Fitting a helical minibinder to a Helicobacter sensor histidine kinase

This site on a Helicobacter sensor histidine kinase poses a mixed chemical problem. Aromatic and aliphatic side chains lie among charged and hydrogen-bonding ones, so a binder must cover the oily patches without stranding polar groups. The starting design, a 69-residue minibinder, meets this surface with helices 1 and 3.

Target sequence: MVTYNFPHAISDKNENLALHSLLRERLGYFTPFFEQKCIQVQSEIESSHIVASAEKMSCVIDNLLSNAIKYNKKGGKICIVLKEGYLCISDSGCGMSMEESKKIFGRYVRCNDFQGGFGIGLTLVKRICDEYHIRIEVKTQVGQGSSFTLLWN

Starting binder: DEEEIFEEAWDILFSFRDKLAAATSKGQVKDAQKRLEEKEEERKKRPRSNKLFDAVFSFLRRYISILLQ

Modelled complex:
Amino acid sequence: MVTYNFPHAISDKNENLALHSLLRERLGYFTPFFEQKCIQVQSEIESSHIVASAEKMSCVIDNLLSNAIKYNKKGGKICIVLKEGYLCISDSGCGMSMEESKKIFGRYVRCNDFQGGFGIGLTLVKRICDEYHIRIEVKTQVGQGSSFTLLWN
Amino acid sequence: DEEEIFEEAWDILFSFRDKLAAATSKGQVKDAQKRLEEKEEERKKRPRSNKLFDAVFSFLRRYISILLQ
């Protein structure tokens, strides 16, 4: 049995998190980046709850959004769908091949090298998703962008 | 001007995010934290910053906090 022990004085509490409120807040913080890159953001945000730390889920959202900005083209698009048990963040950026996406989530072997660091930021996302039993799925195609889907009960 | 401010914020965001993502020890994370604090203090001495830098530093501080938990 592997137990991950951190000093508990800095641990955040899990709560019945209103993920729709958190997502709207994080989108607000990233708006200057959307505007500067002329990215069109389309969102469909429904009420959605998850028992998790607001700090950790903010980090997940921020990592996915910052990747969608970094690897997007000027004038590109970001689509966001949040429903109960479901979050999808899609972009119109460079994408990656299915084989490369498996490296990111299978072993994280050299994911950065093929797109200038594309995969490194997702290790923490996967670690947090594993902690909360969130299934993460990636659909991506070179030249067609990426779609990241988080699923939980 | 606006383009220079954006490029600076972009550089801070992604250079630190990539550094934190590559960190393999808490020592490396704490080094990045110290450098981020220095960069934030440096920015306070400059002409009025905008919400762009607030977003960048807020995200990076949270990232660091989770890595040090």

Every structure and outcome here is a model's computed view of the interface, and none is a laboratory measurement. Mutations are always in the binder. Each mutant is built on and compared with the incumbent, the best design so far, and is carried forward only if it scores above it.

What does I66->R do? This helix 3 isoleucine packs against the target's E55, K56, C59 and L124.

Prediction: The mutant scores far below the incumbent, and the model cannot place it reliably. A long, charged side chain probably fits poorly where a compact hydrocarbon sat, even with the target's acidic E55 nearby.

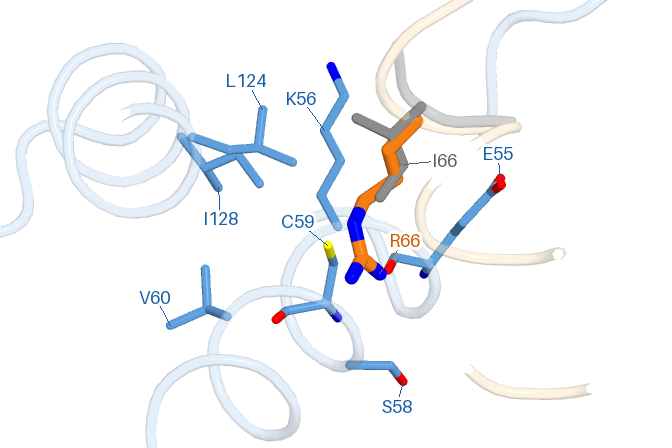
I66->R laid onto the earlier pose near target E55, K56, C59 and L124, with the old side chain gray, the new one orange and target residues blue. Throughout, dashed lines are the polar contacts of just the one model drawn; the text counts only contacts that most of the models share.

How does F6->L + K26->I fare? F6, in helix 1, rests on target F33 and Q36, while the binder's K26, in helix 2, has no lasting contact.

Prediction: The pair is less likely to bind, by the model. L6 meets target P32 and Q36, the pose shifts, and binder S65 and I66 lose their hold on target E55. Losing the ring against F33 may matter, though neither mutation is tested alone.

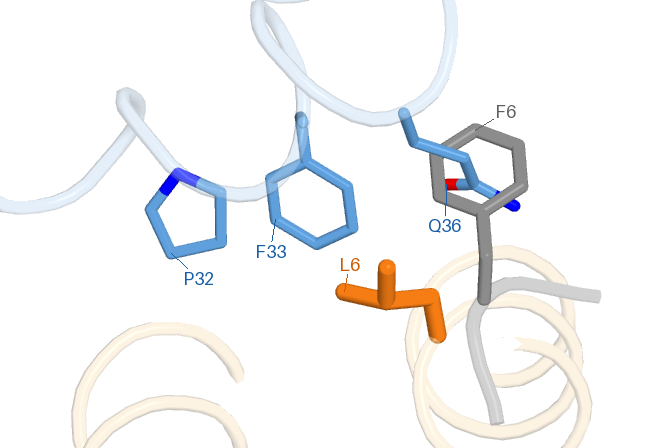
F6->L beside target P32, F33 and Q36.

What follows from W10->F? This helix 1 tryptophan spans target F33, K37, I69 and K70.

Prediction: The predicted effect is negative. F10 reaches only F33, which suggests that the broader indole ring is needed to cover I69 and the hydrocarbon stems of the lysines.

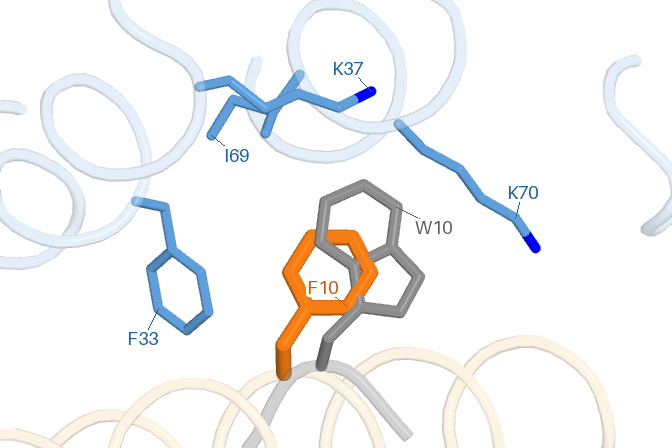
W10->F with target F33, K37, I69 and K70.

Does L67->S change anything? The leucine, at the end of helix 3, lies against target L124.

Prediction: The mutant scores about level with the incumbent and is not kept. S67 only grazes target L124 and R127, so the leucine's packing appears to contribute little.

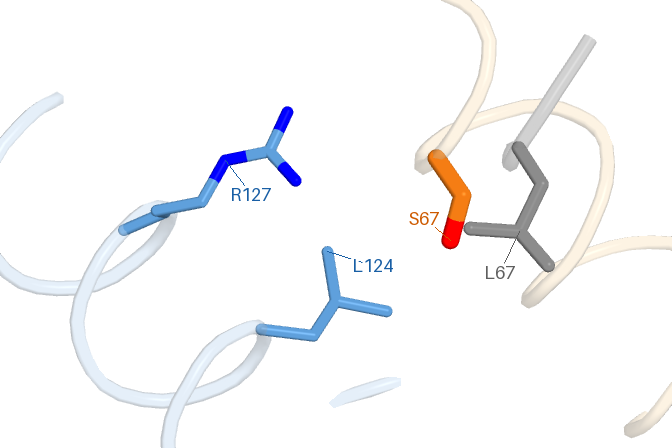
L67->S near target L124 and R127.

What about F6->Y + R62->W? F6 touches target F33 and Q36. R62, in helix 3, lies along target E55 and S58, close to the like charge of target R26.

Prediction: This mutant scores far below the incumbent, with no dependable pose. Tryptophan removes a possible repulsion but may be too bulky for these polar surroundings, and the added hydroxyl at position 6 could share the blame.

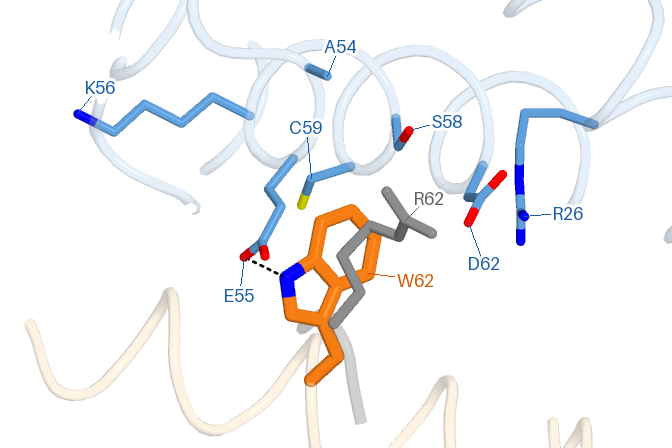
R62->W among target R26, E55, S58 and D62.

How does F6->Y + A55->R compare? F6 sits on target F33 and Q36, and the binder's A55, in helix 3, on target Y29.

Prediction: The predicted effect is negative. R55 packs and hydrogen-bonds with Y29, but the pose moves. Y6 meets target P32 and Q36, and binder V56 and F59 leave target F33 and N63, respectively. The new hydrogen bonds apparently do not repay the lost packing.

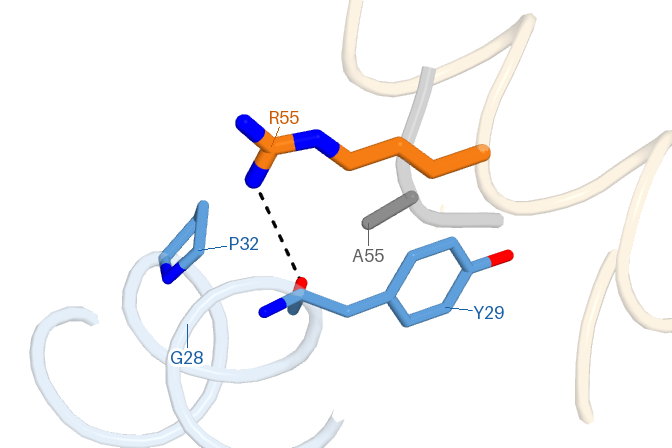
A55->R beside target G28, Y29 and P32.

What happens with R17->K? This helix 1 arginine hydrogen-bonds to target S66 and N67, near the positive charge of target K70.

Prediction: The mutant scores above the incumbent and replaces it. K17 keeps those hydrogen bonds, packs on target N63 and bonds to its backbone, and no longer sits close to K70. The compact ammonium group probably suits this cluster of acceptors better than a broad guanidinium.

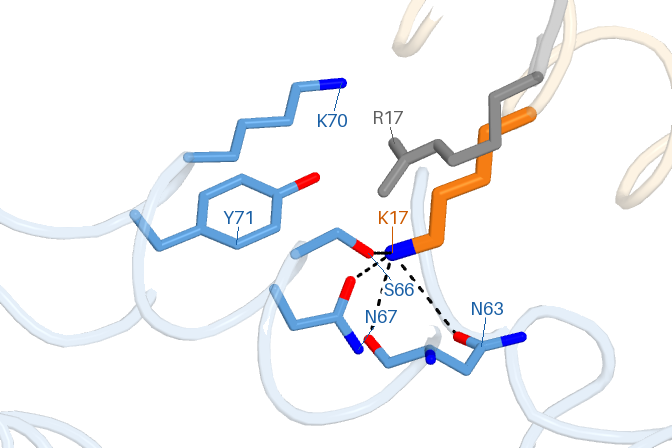
R17->K with target N63, S66, N67 and K70.

Where does W10->E + K17->Y lead? W10 covers target F33, K37, I69 and K70, and K17 bonds to target N63, S66 and N67.

Prediction: The pair is far less likely to bind, by the model, which finds no trustworthy arrangement. Glutamate gives up the broad ring and tyrosine the charged hydrogen-bond donor, so either could be responsible.

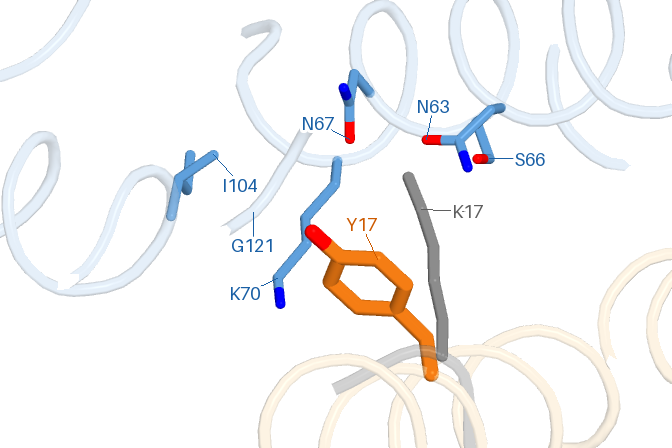
K17->Y laid onto the earlier pose near target N63, S66, N67 and K70.

What is the effect of L13->I? The leucine, in helix 1, packs against target F33.

Prediction: The predicted effect is strongly negative, and the pose becomes uncertain. The two residues are isomers, so shape is the likely cause: isoleucine branches next to the backbone, which may spoil the fit and is less favorable in a helix.

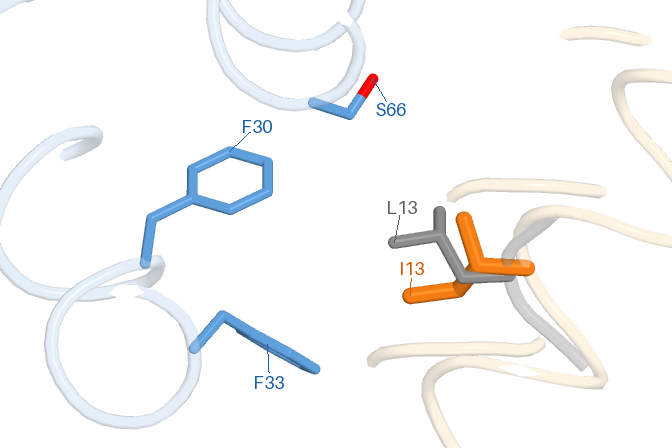
L13->I near target F30, F33 and S66.

How does F6->W + A21->M turn out? F6 lies on target F33 and Q36, while A21, in helix 1, just brushes target loop residues I120 and G121.

Prediction: The mutant scores far below the incumbent and has no reliable placement. Both side chains grow, so crowding at either position is plausible.

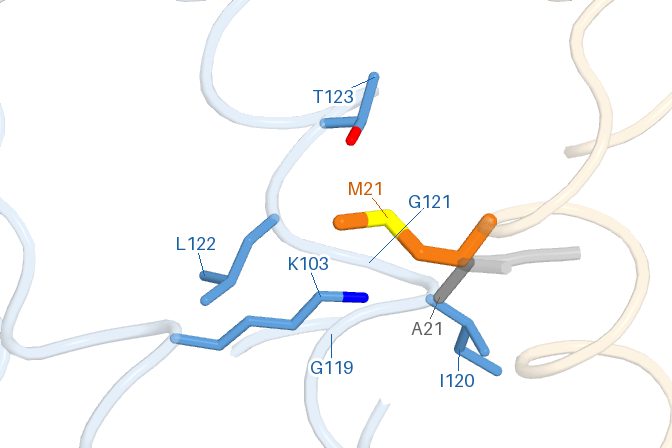
A21->M beside target G119, I120 and G121.

What comes of K17->L + L67->H? K17 hydrogen-bonds to target N63, S66 and N67, and L67 lightly touches target L124 and R127.

Prediction: Binding is far less likely, by the model, and no clear pose emerges. Leucine's side chain cannot form hydrogen bonds, making it the likelier culprit. Position 67 tolerates serine, although that does not clear histidine.

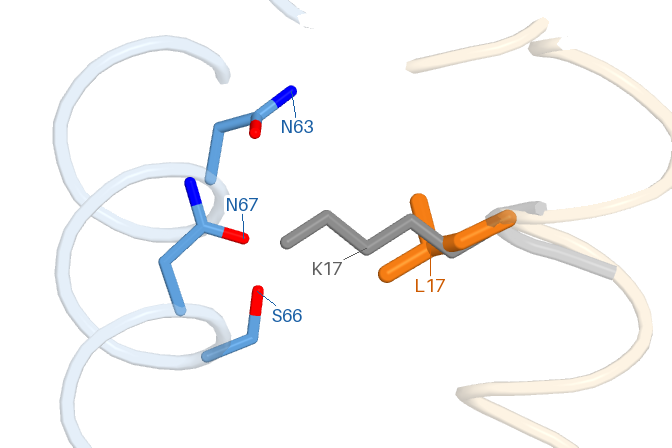
K17->L laid onto the earlier pose near target N63, S66 and N67.

What does F14->M do? This helix 1 ring lies against target S66 and K70.

Prediction: The predicted effect is strongly negative, leaving the binder's position in doubt. Methionine is hydrophobic too, but its flexible chain probably cannot replace a flat, rigid face against the lysine.

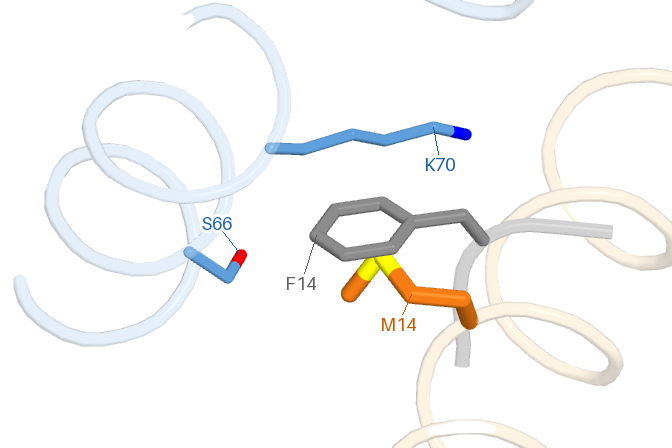
F14->M with target S66 and K70.

How does E3->N + I66->V fare? E3, early in helix 1, has no stable target contact. I66 packs on target E55, K56, C59 and L124, and its backbone bonds to target R127.

Prediction: The mutant scores far above the incumbent and takes its place. N3 skims target Q36, and V66 keeps the isoleucine's partners except C59. Binder D54 now packs on target Y29, and binder R62 hydrogen-bonds to target S58. A smaller side chain may let helix 3 settle better, but removing the charge at position 3 could also contribute.

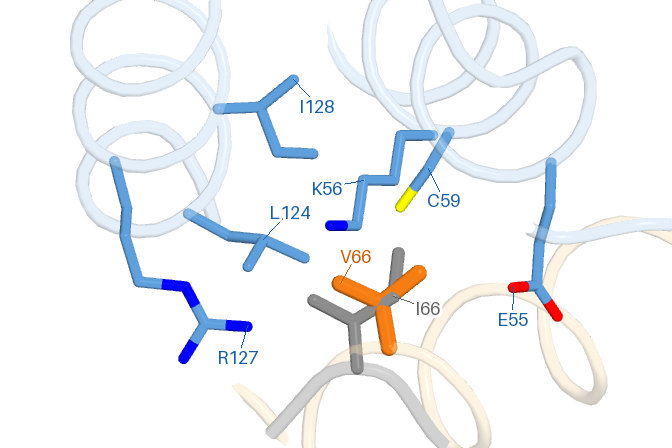
I66->V among target E55, K56, C59, L124 and R127.

What happens with A21->L? In the incumbent, this alanine packs on target I120.

Prediction: The mutant is far less likely to bind, by the model, and no convincing complex forms. Together with the earlier methionine mutant, this suggests little spare room beside the target's loop.

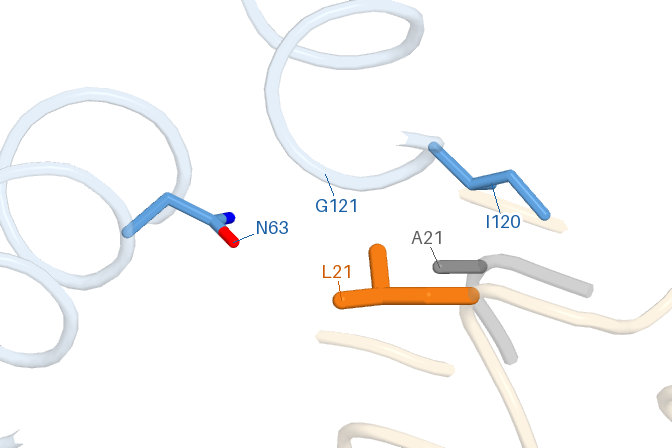
A21->L near target N63, I120 and G121.

What follows from F6->A + W10->F? F6 contacts target F33 and Q36, and W10 contacts target F33, K37, I69 and K70.

Prediction: The pair scores far below the incumbent. A6 retains only Q36, F10 touches F33 and Q36, and helix 3 loses contacts with target R26, Y29 and N63. W10->F is already unfavorable alone, and shrinking both residues probably leaves this patch poorly covered.

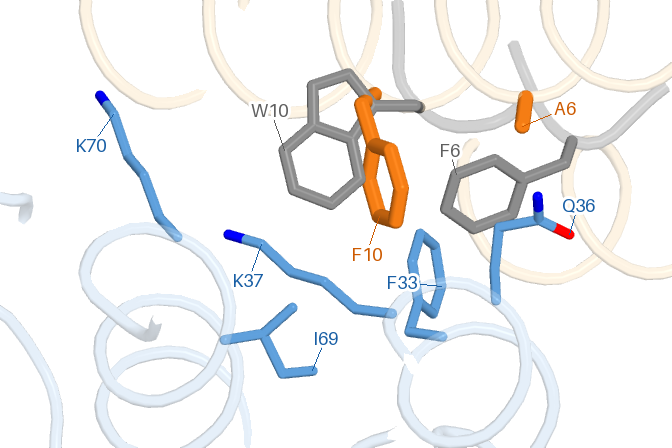
F6->A + W10->F with target F33, Q36, K37, I69 and K70.

What about F59->M + Y63->M, both in helix 3? F59 packs on target D62 and N63, and Y63 on target L124.

Prediction: The predicted effect is strongly negative. M63 stays on L124, but M59 turns to target F30. Helix 1 contacts also change, with binder W10 leaving target K37 and binder L13 leaving target F33. The ring at 59 may help seat the binder, though the mutations are not separated here.

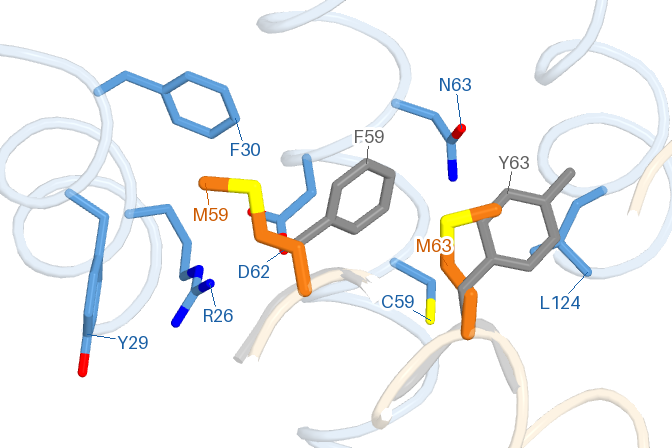
F59->M + Y63->M near target F30, D62, N63 and L124.

How does F14->M + K45->G compare? F14 rests on target S66 and K70, while K45, in helix 2, has no persistent target contact.

Prediction: The mutant scores far below the incumbent and cannot be placed with confidence. F14->M alone does the same on the previous incumbent, so it probably suffices, although glycine may also loosen helix 2.

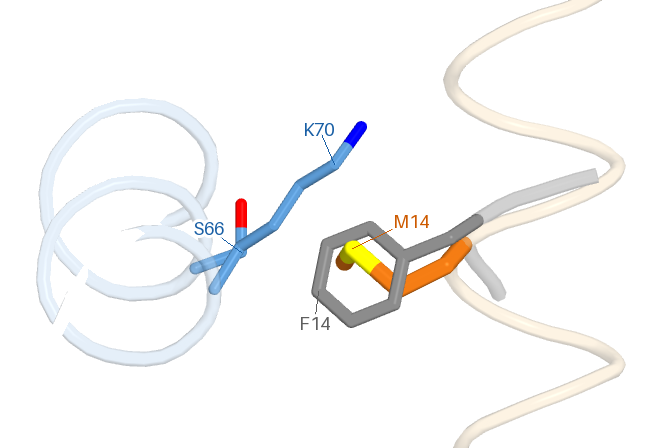
F14->M beside target S66 and K70.

Where does L52->P + Y63->M lead? L52, near the start of helix 3, touches target P32 and F33, and Y63 touches target L124.

Prediction: The predicted effect is roughly neutral, and the incumbent stays. P52 keeps F33, M63 reaches target I120 as well as L124, and helix 1 trades some contacts for others. Methionine seems acceptable at 63, which points to F59->M as the likelier problem in the earlier pair.

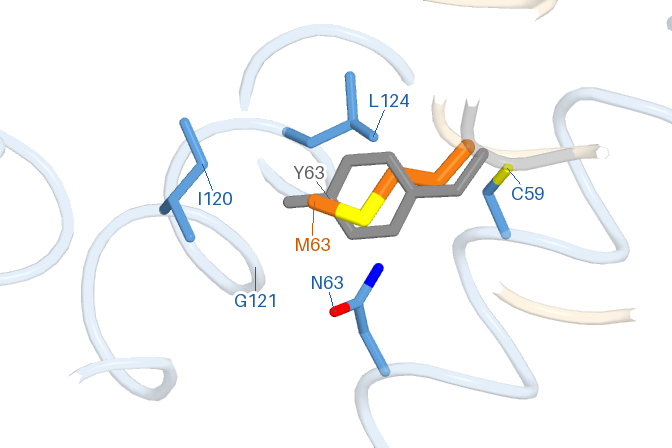
Y63->M near target I120, G121 and L124.

What is the effect of F14->M + G27->A? F14 packs on target S66 and K70, and the binder's G27, in helix 2, makes no regular contact.

Prediction: The pair is far less likely to bind, by the model, with no settled pose. Alanine generally stabilizes helices, but any such benefit apparently fails to offset the missing ring.

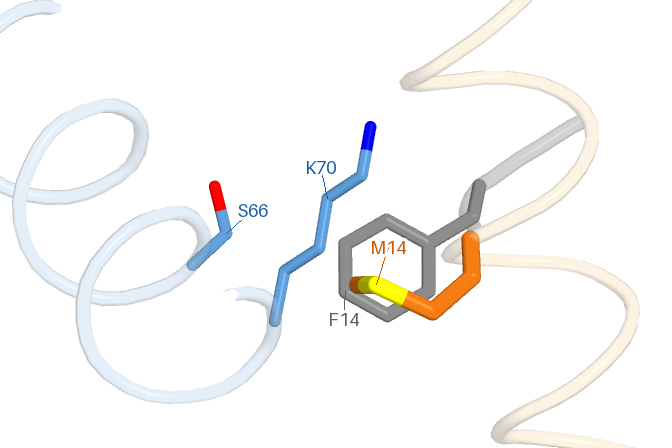
F14->M against target S66 and K70.

The best design overall carries E3->N + R17->K + I66->V. It scores far above the starting design, and its interface is predicted with confidence.

Final binder: DENEIFEEAWDILFSFKDKLAAATSKGQVKDAQKRLEEKEEERKKRPRSNKLFDAVFSFLRRYISVLLQ

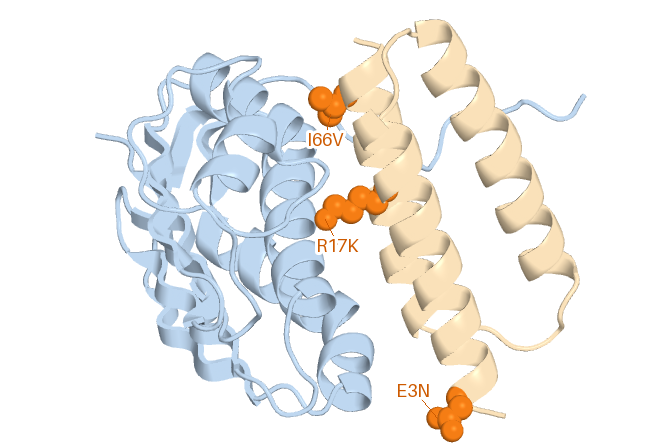
The whole final complex, with the target pale blue, the binder pale orange and side chains that differ from the start as orange spheres.

What does this target want from a binder? On helix 1, the predictions favor F6, W10 and L13 gathered around target F33, with the tryptophan extending to target K37, I69 and K70. They favor the F14 ring against target S66 and K70, lysine at 17 bonding to target N63, S66 and N67, and a small alanine at 21 beside target I120. Binder D18 forms a salt bridge with target K70 in the model, though it is never varied.

On helix 3, the predictions favor a compact hydrophobic residue at 66 against target E55, K56 and L124, with valine scoring best in the company of N3. They also appear to favor phenylalanine at 59 over target D62 and N63. Positions 52, 63 and 67 look more forgiving, but their tolerated mutations bring no predicted gain.

The predictions disfavor smaller side chains at 10, isoleucine at 13, methionine at 14, added bulk at 21 and arginine at 66. Mutants that replace F6, put tryptophan at 62, or put leucine or tyrosine at 17 also score below their incumbents, although those mutations appear only in pairs.